The target is a DUF2218 domain-containing protein from the bacterium Psychromonas, and the sequence here may be just one domain of it. Its binding site lies mostly on beta strands, with small contributions from helix and loop. The binder is a nanobody, numbered sequentially along its chain rather than by an antibody scheme.

Target: MHNSKTLIKSEHAGRYLQTLCKHFSRKVPAEWDQQAGKVNFAMGECKLTYLKEANALALYCSADSQDKLSTIQRILEQHVTMLSRRETISMVWSNT

Starting nanobody: QVQLVESGGGLVQAGGSLRLSCTASGRTFSTFLYAWFRQAPGKEREFLATVFDDGVARYYMDSVKGRFTISRDKGKNTVYLQMDSLKPEDTAVYYCTAYLIFGSARTYWGQGTQVTVSS

Predicted structure:
Amino acid sequence: MHNSKTLIKSEHAGRYLQTLCKHFSRKVPAEWDQQAGKVNFAMGECKLTYLKEANALALYCSADSQDKLSTIQRILEQHVTMLSRRETISMVWSNT
Amino acid sequence: QVQLVESGGGLVQAGGSLRLSCTASGRTFSTFLYAWFRQAPGKEREFLATVFDDGVARYYMDSVKGRFTISRDKGKNTVYLQMDSLKPEDTAVYYCTAYLIFGSARTYWGQGTQVTVSS
Repeated sequence: MHNSKTLIKSEHAGRYLQTLCKHFSRKVPAEWDQQAGKVNFAMGECKLTYLKEANALALYCSADSQDKLSTIQRILEQHVTMLSRRETISMVWSNT
Repeated sequence: QVQLVESGGGLVQAGGSLRLSCTASGRTFSTFLYAWFRQAPGKEREFLATVFDDGVARYYMDSVKGRFTISRDKGKNTVYLQMDSLKPEDTAVYYCTAYLIFGSARTYWGQGTQVTVSS
């Protein structure tokens, strides 16, 4: 099992949780509320936690191979970039 | 339920160092990450740093980057904040928090520990 984690700092982090989970739920199983979410991609999963007091969204992704994990990372980076067109978001992943 | 107890606060002169501890008890196996915050008198609570459950992924706000170090001792369920090059503007109550991965998106807070930096 391969894991990857990142923290997205933004005053819009709560909206990013909602929009990401709602968007992906149209194609893959996803569940979320105002504070946390889980998206079940075909190649692995991503868990999301909204740190309201820190204006941040934490992502925790898991897959059974590095290639699958990298695919999930790319999908998430693309969508965060689309959502954050008016701000600069740096997504630095920590793999384990 | 997760319970957090901060310790290590106190009075220190500017330029000095202090190490805060936060010991977690209860069901810590579902904890996603830990964070440190502070709140100075008359100011809003400020996020400082976070560390994920593996003790490896760490993130800092610019105001403390290079001076503060967050770390985790998984064996003792303890999170630390090493504070170096302290300034009077670092005077605040410091809080430890924990965030859970699933189910309950609860944020758990300690009672806080006072840090006072004198000139």

All structures and outcomes here are computed, not measured, and real binding may differ. Each mutant is built on the current lead, the best design so far, and compared with it.

We begin with Asp54Tyr and Phe102Val. In the nanobody's CDR2, Asp54 forms a salt bridge with target Lys5, while Phe102 in CDR3 rests against target Lys38 and Lys47. What happens to binding?

Prediction: It drops sharply, and no reliable pose emerges. Losing a charge pair and shrinking an aromatic side chain could each contribute.

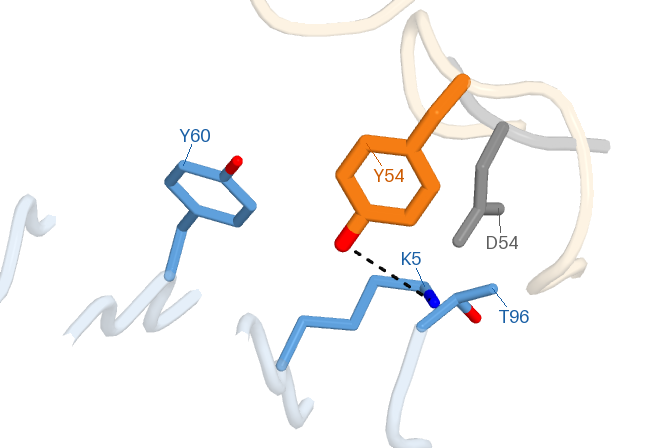
Asp54Tyr near target Lys5, Tyr60 and Thr96, with the old side chain gray, the new one orange and target residues blue. The close-ups each come from a single predicted structure, whose polar contacts are dashed; the description keeps to bonds found in a majority of the models.

The next mutant combines Leu33Glu, at a CDR1 residue touching target Leu51, with Phe102Tyr, beside target Lys38 and Lys47. Is binding preserved?

Prediction: No, it is greatly reduced, with no convincing placement on the target. A carboxylate is a poor neighbor for leucine, which makes Glu33 the likelier cause.

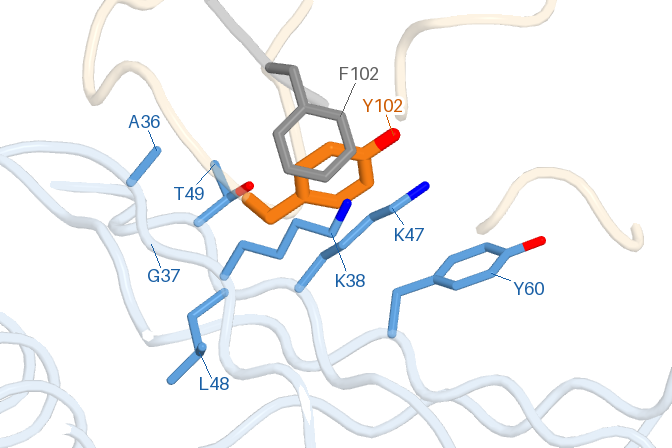
Phe102Tyr overlaid on the lead's pose, near target Lys38, Lys47 and Thr49.

In CDR2, Phe52 lies against target Lys5 and Ala58, and Asp53 grazes target Lys5 and Tyr60. What is the verdict on Phe52Lys with Asp53Gly?

Prediction: Strongly unfavorable. The model finds no dependable complex. Adding a positive charge and removing a negative one beside a target lysine may bring repulsion, and the ring's packing goes too.

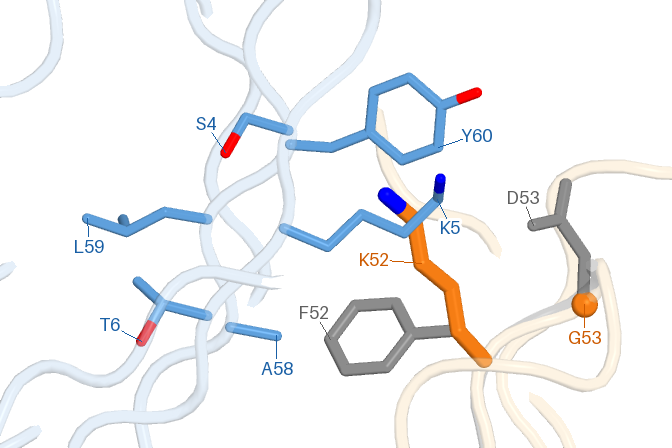
Phe52Lys and Asp53Gly overlaid on the lead's pose, near target Lys5, Ala58 and Tyr60.

Now pair Phe102Tyr with Ala105Pro, both in CDR3. Phe102 meets target Lys38 and Lys47, and Ala105 meets target Gln35. Weaker or stronger?

Prediction: Stronger, and this mutant becomes the current lead. Tyr102 only brushes target Glu31 and Lys38, Pro105 has no lasting contact, and the binder's Arg106 now reaches target Ala36. Proline may stiffen the loop helpfully, though neither edit can be credited alone. Tyr102 being tolerated adds to the suspicion against Glu33.

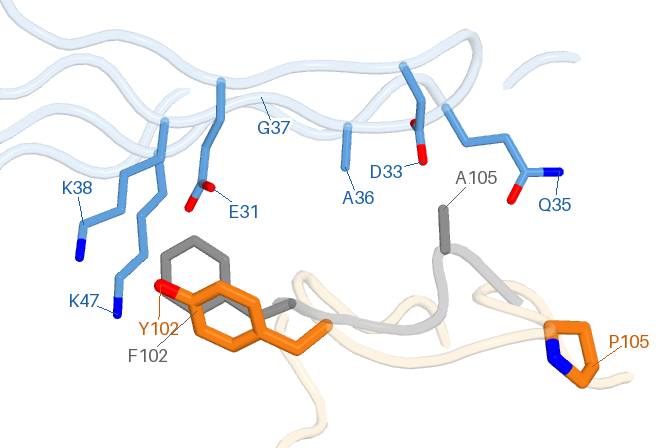
Phe102Tyr and Ala105Pro near target Glu31, Gln35, Ala36 and Lys38.

Thr31 in CDR1 has no regular contact with the target. Does Thr31Asn improve binding?

Prediction: No, it makes binding worse. Asn31 finds no partner either, and neighboring Phe32 loses target Lys47, Thr49 and Ala58. Although the binder's Phe52 and Pro105 gain contacts, a disturbance of CDR1 may outweigh them.

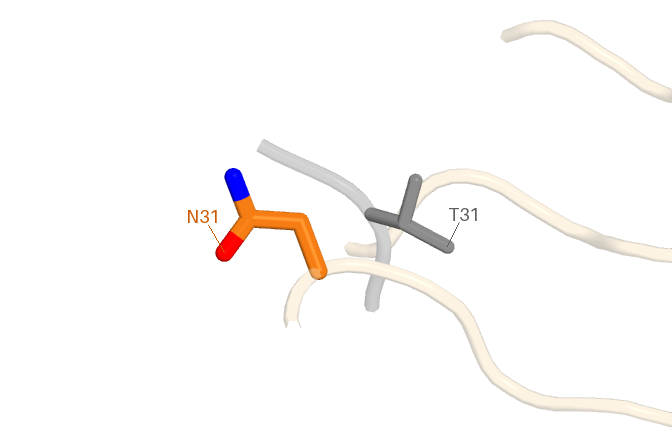
Thr31Asn, with no target residue close enough to be drawn.

Tyr59 in CDR2 covers target Thr6 and Leu7 and hydrogen-bonds to the backbone of target Val92. What happens to binding with Tyr59Ile?

Prediction: It falls steeply, leaving no trustworthy pose. Isoleucine lacks the ring's reach and the hydroxyl, and this pose probably depends on one or both.

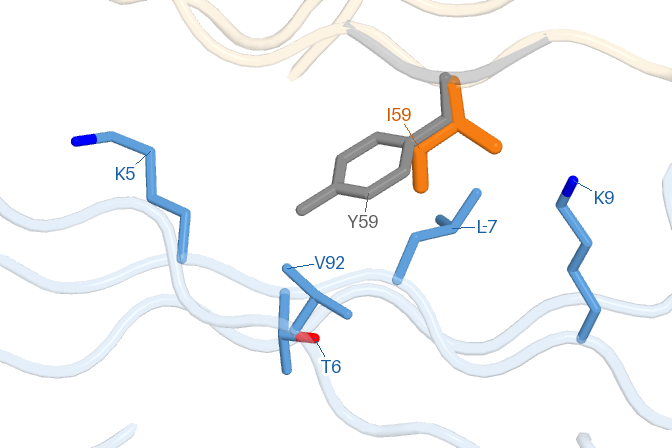
Tyr59Ile overlaid on the lead's pose, near target Thr6, Leu7 and Val92.

Phe32 in CDR1 spans target Lys47, Thr49, Ala58 and Tyr60, while Val56 in CDR2 just reaches target Ser94. Is binding preserved with Phe32Val and Val56Ser?

Prediction: No, it is much reduced, and the binder's placement is uncertain. Valine is probably too small to cover the same patch, though Ser56 may play a part.

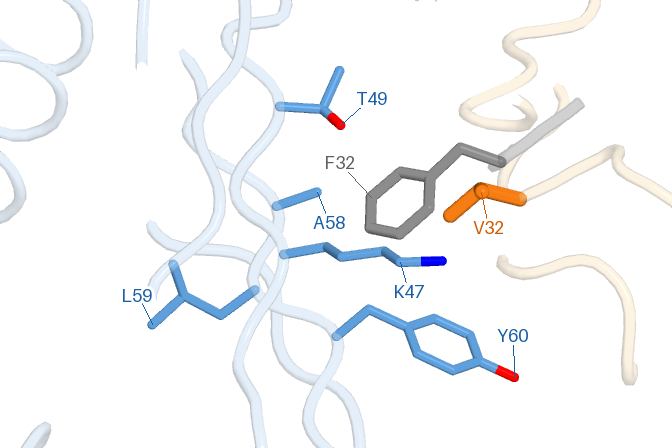
Phe32Val near target Lys47, Thr49, Ala58 and Tyr60.

In CDR3, Tyr99 sits on target Thr49 and Leu51. Arg106 forms a salt bridge with target Asp33 and touches target Gln35 and Ala36. What is the verdict on Tyr99Leu with Arg106Glu?

Prediction: Very unfavorable, with no credible pose. Reversing the charge beside an aspartate likely turns attraction into repulsion, and losing the ring may add to the cost.

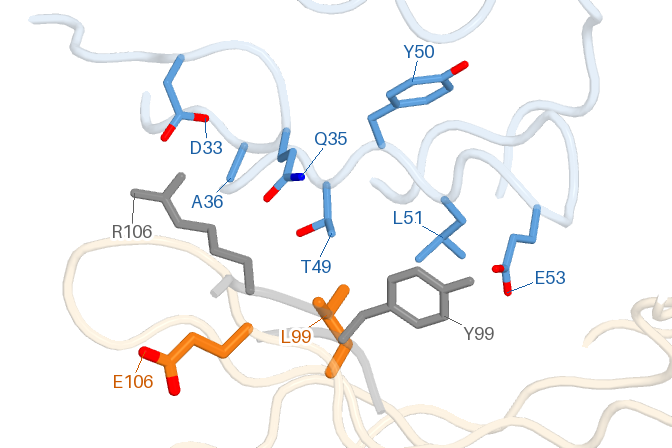
Tyr99Leu and Arg106Glu near target Asp33, Gln35, Thr49 and Leu51.

Tyr99Phe removes only the hydroxyl from that ring on target Thr49 and Leu51. Weaker or stronger?

Prediction: Much weaker. Phe99 keeps target Leu51 but loses Thr49, and framework Phe37 parts from target Ala54. The hydroxyl may help seat the binder in this particular pose, although the lost contacts seem modest for so large a change.

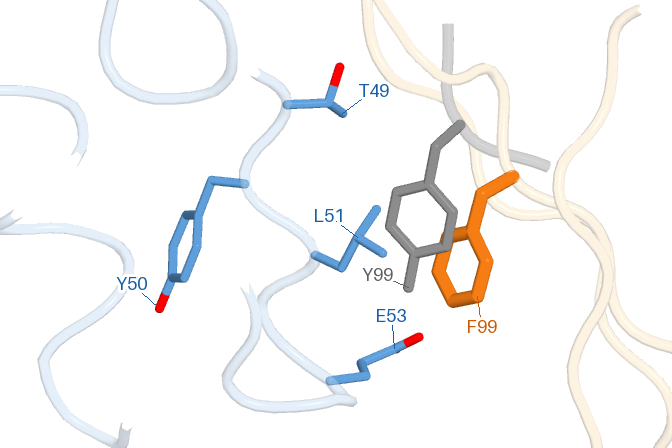
Tyr99Phe near target Thr49, Leu51 and Glu53.

This mutant combines Val56Ser, Ala57Ile and Tyr99Phe. The binder's Val56 grazes target Ser94, Ala57 touches target Lys5, and Tyr99 contacts target Thr49 and Leu51. Do they improve binding?

Prediction: No, they make it far worse. The pose shifts, with Ser56 hydrogen-bonding to target Ser94 and Ile57 meeting target Lys5, Trp93 and Ser94. Phe99 again holds only target Leu51. Since Tyr99Phe alone is costly in this lead, it may mask any benefit from CDR2.

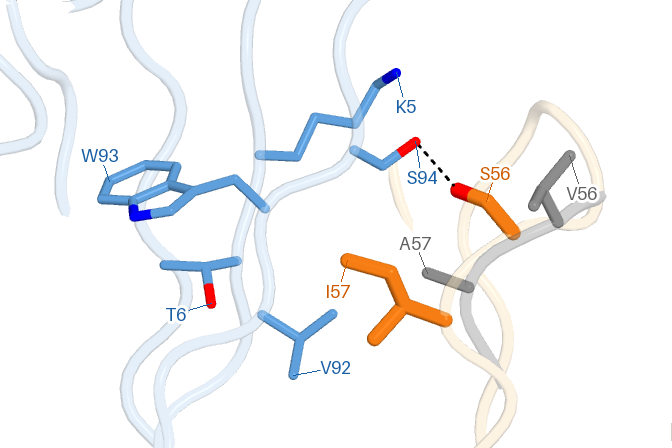
Ala57Ile and Val56Ser near target Lys5, Trp93 and Ser94, with the old binder overlaid on the new pose.

The binder's Phe52 contacts target Lys5, Ala58 and Tyr60, and its Tyr102 lightly touches target Glu31 and Lys38. What happens to binding with Phe52Arg and Tyr102Arg?

Prediction: It decreases greatly, and no reliable complex forms in the model. Both edits trade a ring for a positive charge near a lysine, so repulsion is plausible, as with Phe52Lys.

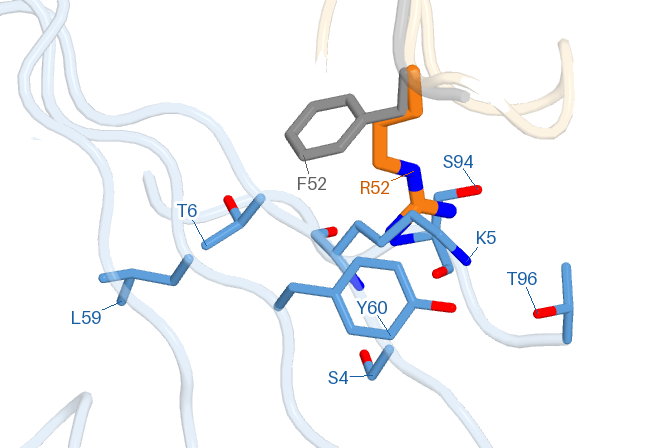
Phe52Arg overlaid on the lead's pose, near target Lys5, Thr6 and Tyr60.

Take Thr31Asn, Tyr99Phe and Ile101Leu together. Thr31 has no steady partner, Tyr99 lies on target Thr49 and Leu51, and Ile101 in CDR3 touches target Lys47. Is binding preserved?

Prediction: Preserved and improved, so all three edits enter the current lead. The pose shifts: Asn31 hydrogen-bonds to target Tyr60, Phe99 meets target Leu51 and Glu53, and Leu101 takes up target Thr49 and Ala58, which the binder's Phe32 gives up. Two of these edits each fare poorly alone, so the gain probably depends on Leu101 or on how the three fit together.

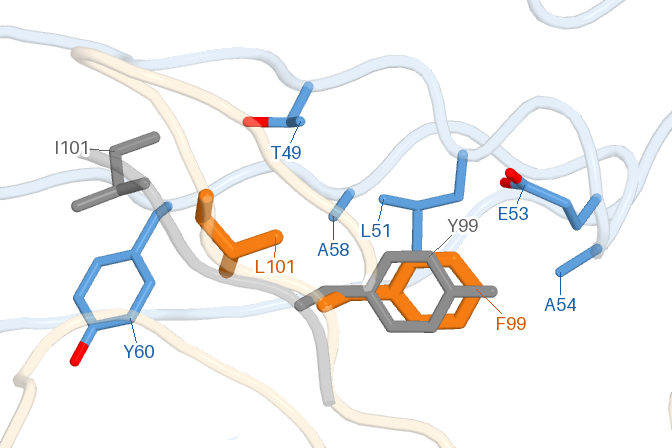
Ile101Leu and Tyr99Phe near target Thr49, Leu51, Glu53 and Ala58, with the old binder overlaid on the new pose.

In CDR3, Leu101 contacts target Thr49 and Ala58, and Pro105 touches target Thr49. Tyr102 now hydrogen-bonds to target Glu31, lies along target Gly37, Lys38 and Lys47, and makes a backbone hydrogen bond with target Thr49. What is the verdict on Leu101Phe, Tyr102Phe and Pro105Ile?

Prediction: Strongly unfavorable, without a dependable pose. Crowding at 101, the missing hydroxyl at 102 and a looser loop are all possible causes.

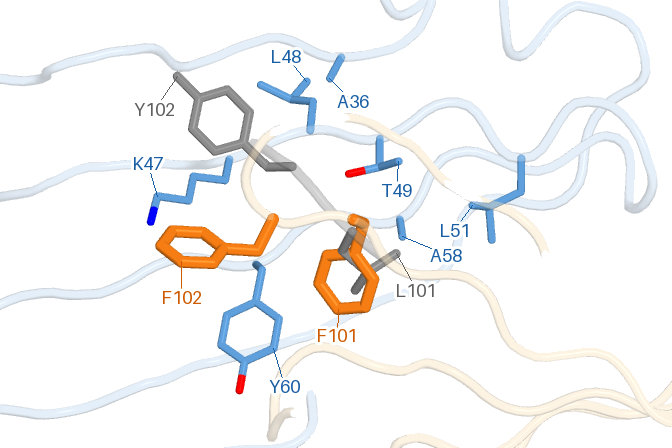
Tyr102Phe and Leu101Phe overlaid on the lead's pose, near target Lys47, Thr49 and Ala58.

Gly103 in CDR3 makes no lasting contact with the target. Weaker or stronger with Gly103Ser?

Prediction: Stronger, giving a new current lead. Ser103 also stays off the target, but the binder's Pro105 gains target Gln35 and Ala36, while its Asn31 lets go of target Tyr60. Serine allows fewer backbone shapes than glycine and may steady the loop.

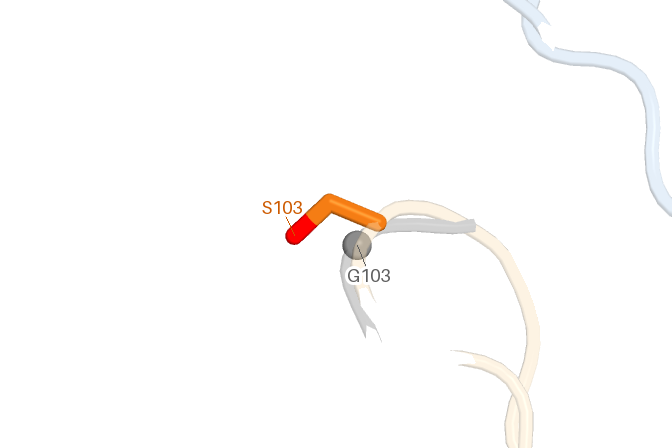
Gly103Ser, with no target residue near enough to be shown.

The binder's Leu101 rests on target Thr49. Does Leu101Ser improve binding?

Prediction: No, it makes binding far worse, and the pose becomes unreliable. A small polar side chain probably leaves a gap where leucine supplies nonpolar packing.

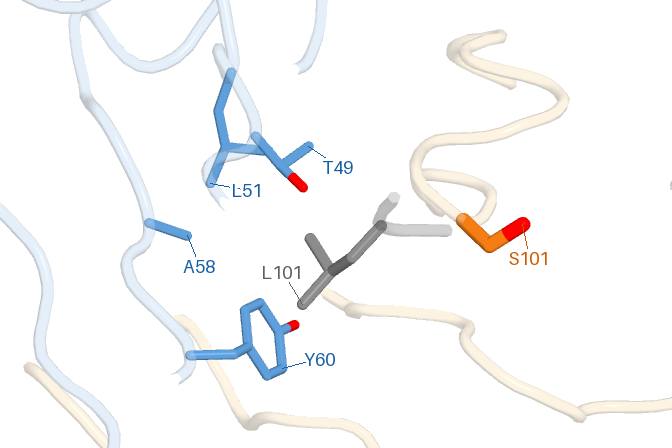
Leu101Ser near target Thr49, Leu51 and Ala58.

Next come Phe99Asn and Leu101Ile. Phe99 covers target Leu51 and Glu53, and Leu101 touches target Thr49. What happens to binding?

Prediction: It decreases sharply. Asn99 retains only target Leu51, Ile101 touches target Tyr60 instead, and the binder's Pro105 loses target Ala36 and Thr49. A smaller polar residue at 99 and different branching at 101 may together unseat CDR3.

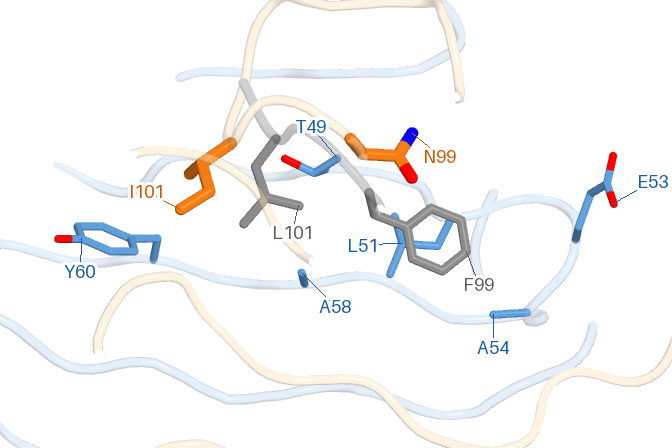
Leu101Ile and Phe99Asn near target Thr49, Leu51, Glu53 and Tyr60.

Ala57 in CDR2 touches target Lys5, and Thr107 in CDR3 touches target Glu53. Is binding preserved with Ala57Phe and Thr107Tyr?

Prediction: No, it is greatly reduced. Phe57 reaches target Thr6, Leu7 and Ser94, but Tyr107 only skims target Tyr50, Leu51 and Lys52, and the binder's Phe99 loses target Glu53. Either bulky ring could be disturbing the fit.

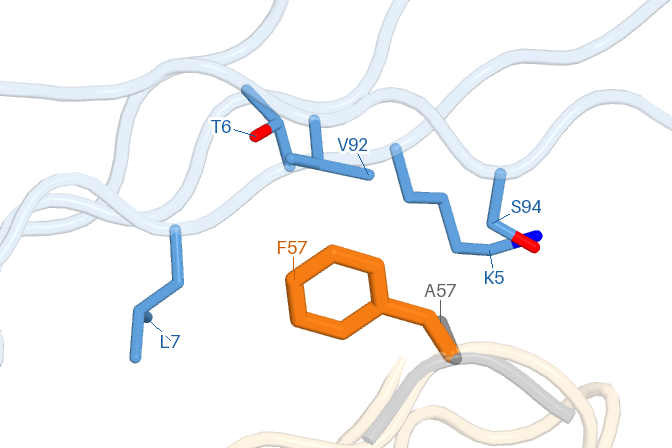
Ala57Phe near target Thr6, Leu7 and Ser94.

The binder's Val56 still grazes target Ser94, and its Ala57 still touches target Lys5. What is the verdict on Val56Ser with Ala57Ile in this lead?

Prediction: Favorable. Binding improves, and both edits join the current lead. Ser56 hydrogen-bonds to target Lys5 and Ser94, while Ile57 fits against target Lys5, Thr6 and Ser94. A hydroxyl beside polar groups and a larger aliphatic neighbor plausibly suit this spot. The same pair fares badly when introduced with Tyr99Phe in an earlier lead, so context appears to matter.

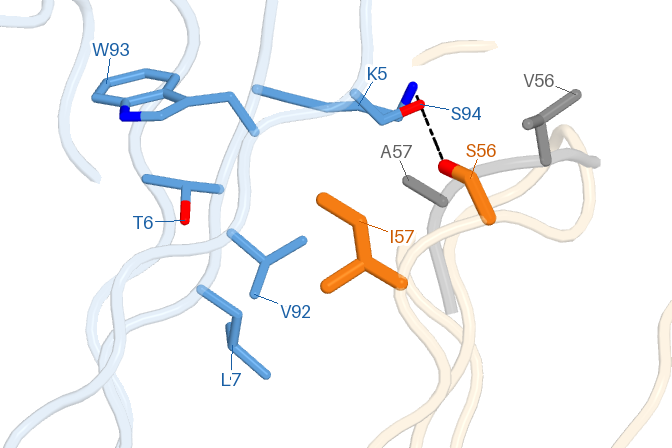
Ala57Ile and Val56Ser near target Lys5, Thr6 and Ser94.

Thr50 in CDR2 makes only glancing contact with target Leu7. Weaker or stronger with Thr50Ile?

Prediction: Neither, to any clear degree, and the edit is not kept. Ile50 brushes target Leu7, Leu51 and Ala54, probably too lightly to matter.

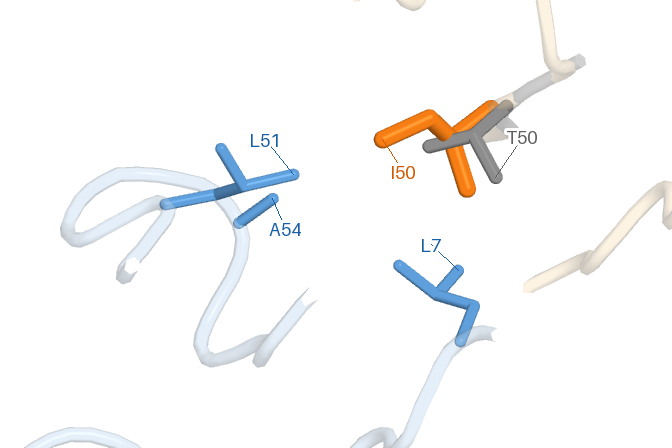
Thr50Ile near target Leu7, Leu51 and Ala54.

The best design overall carries Thr31Asn, Val56Ser, Ala57Ile, Tyr99Phe, Ile101Leu, Phe102Tyr, Gly103Ser and Ala105Pro. It is predicted to bind far better than the starting nanobody, and its interface is modeled with confidence.

Final nanobody: QVQLVESGGGLVQAGGSLRLSCTASGRTFSNFLYAWFRQAPGKEREFLATVFDDGSIRYYMDSVKGRFTISRDKGKNTVYLQMDSLKPEDTAVYYCTAFLLYSSPRTYWGQGTQVTVSS

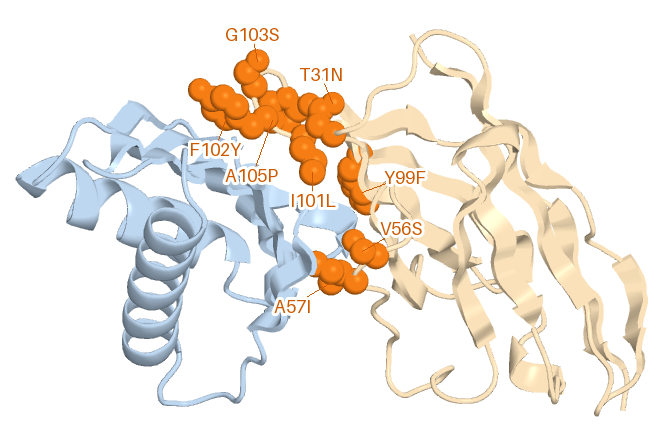
The whole final complex, target pale blue and binder pale orange, with side chains that differ from the start as orange spheres.

So what does this target want from a binder? The predictions favor nonpolar cover around target Thr49, Leu51, Glu53, Ala54 and Ala58, supplied by Leu33, Phe99 and Leu101 and flanked by framework Phe37, Phe47 and Trp109. They favor tyrosine at binder position 102, with its ring along target Lys38 and Lys47 and a hydrogen bond to target Glu31, in a loop that Ser103 and Pro105 may steady. Around target Lys5, Thr6 and Ser94, they favor the ring of Phe52, the negative charge of Asp54, the hydroxyl of Ser56 and the aliphatic bulk of Ile57, with Tyr59 nearby on target Lys9.

They disfavor shrinking Tyr59 or Leu101 and, less certainly because those edits come in combinations, placing positive charges near the target's lysines, polar groups against its Leu51, or extra bulky rings at the interface. They also favor judging edits in context, since an edit that is costly alone can belong to a better design once its neighbors and the pose change.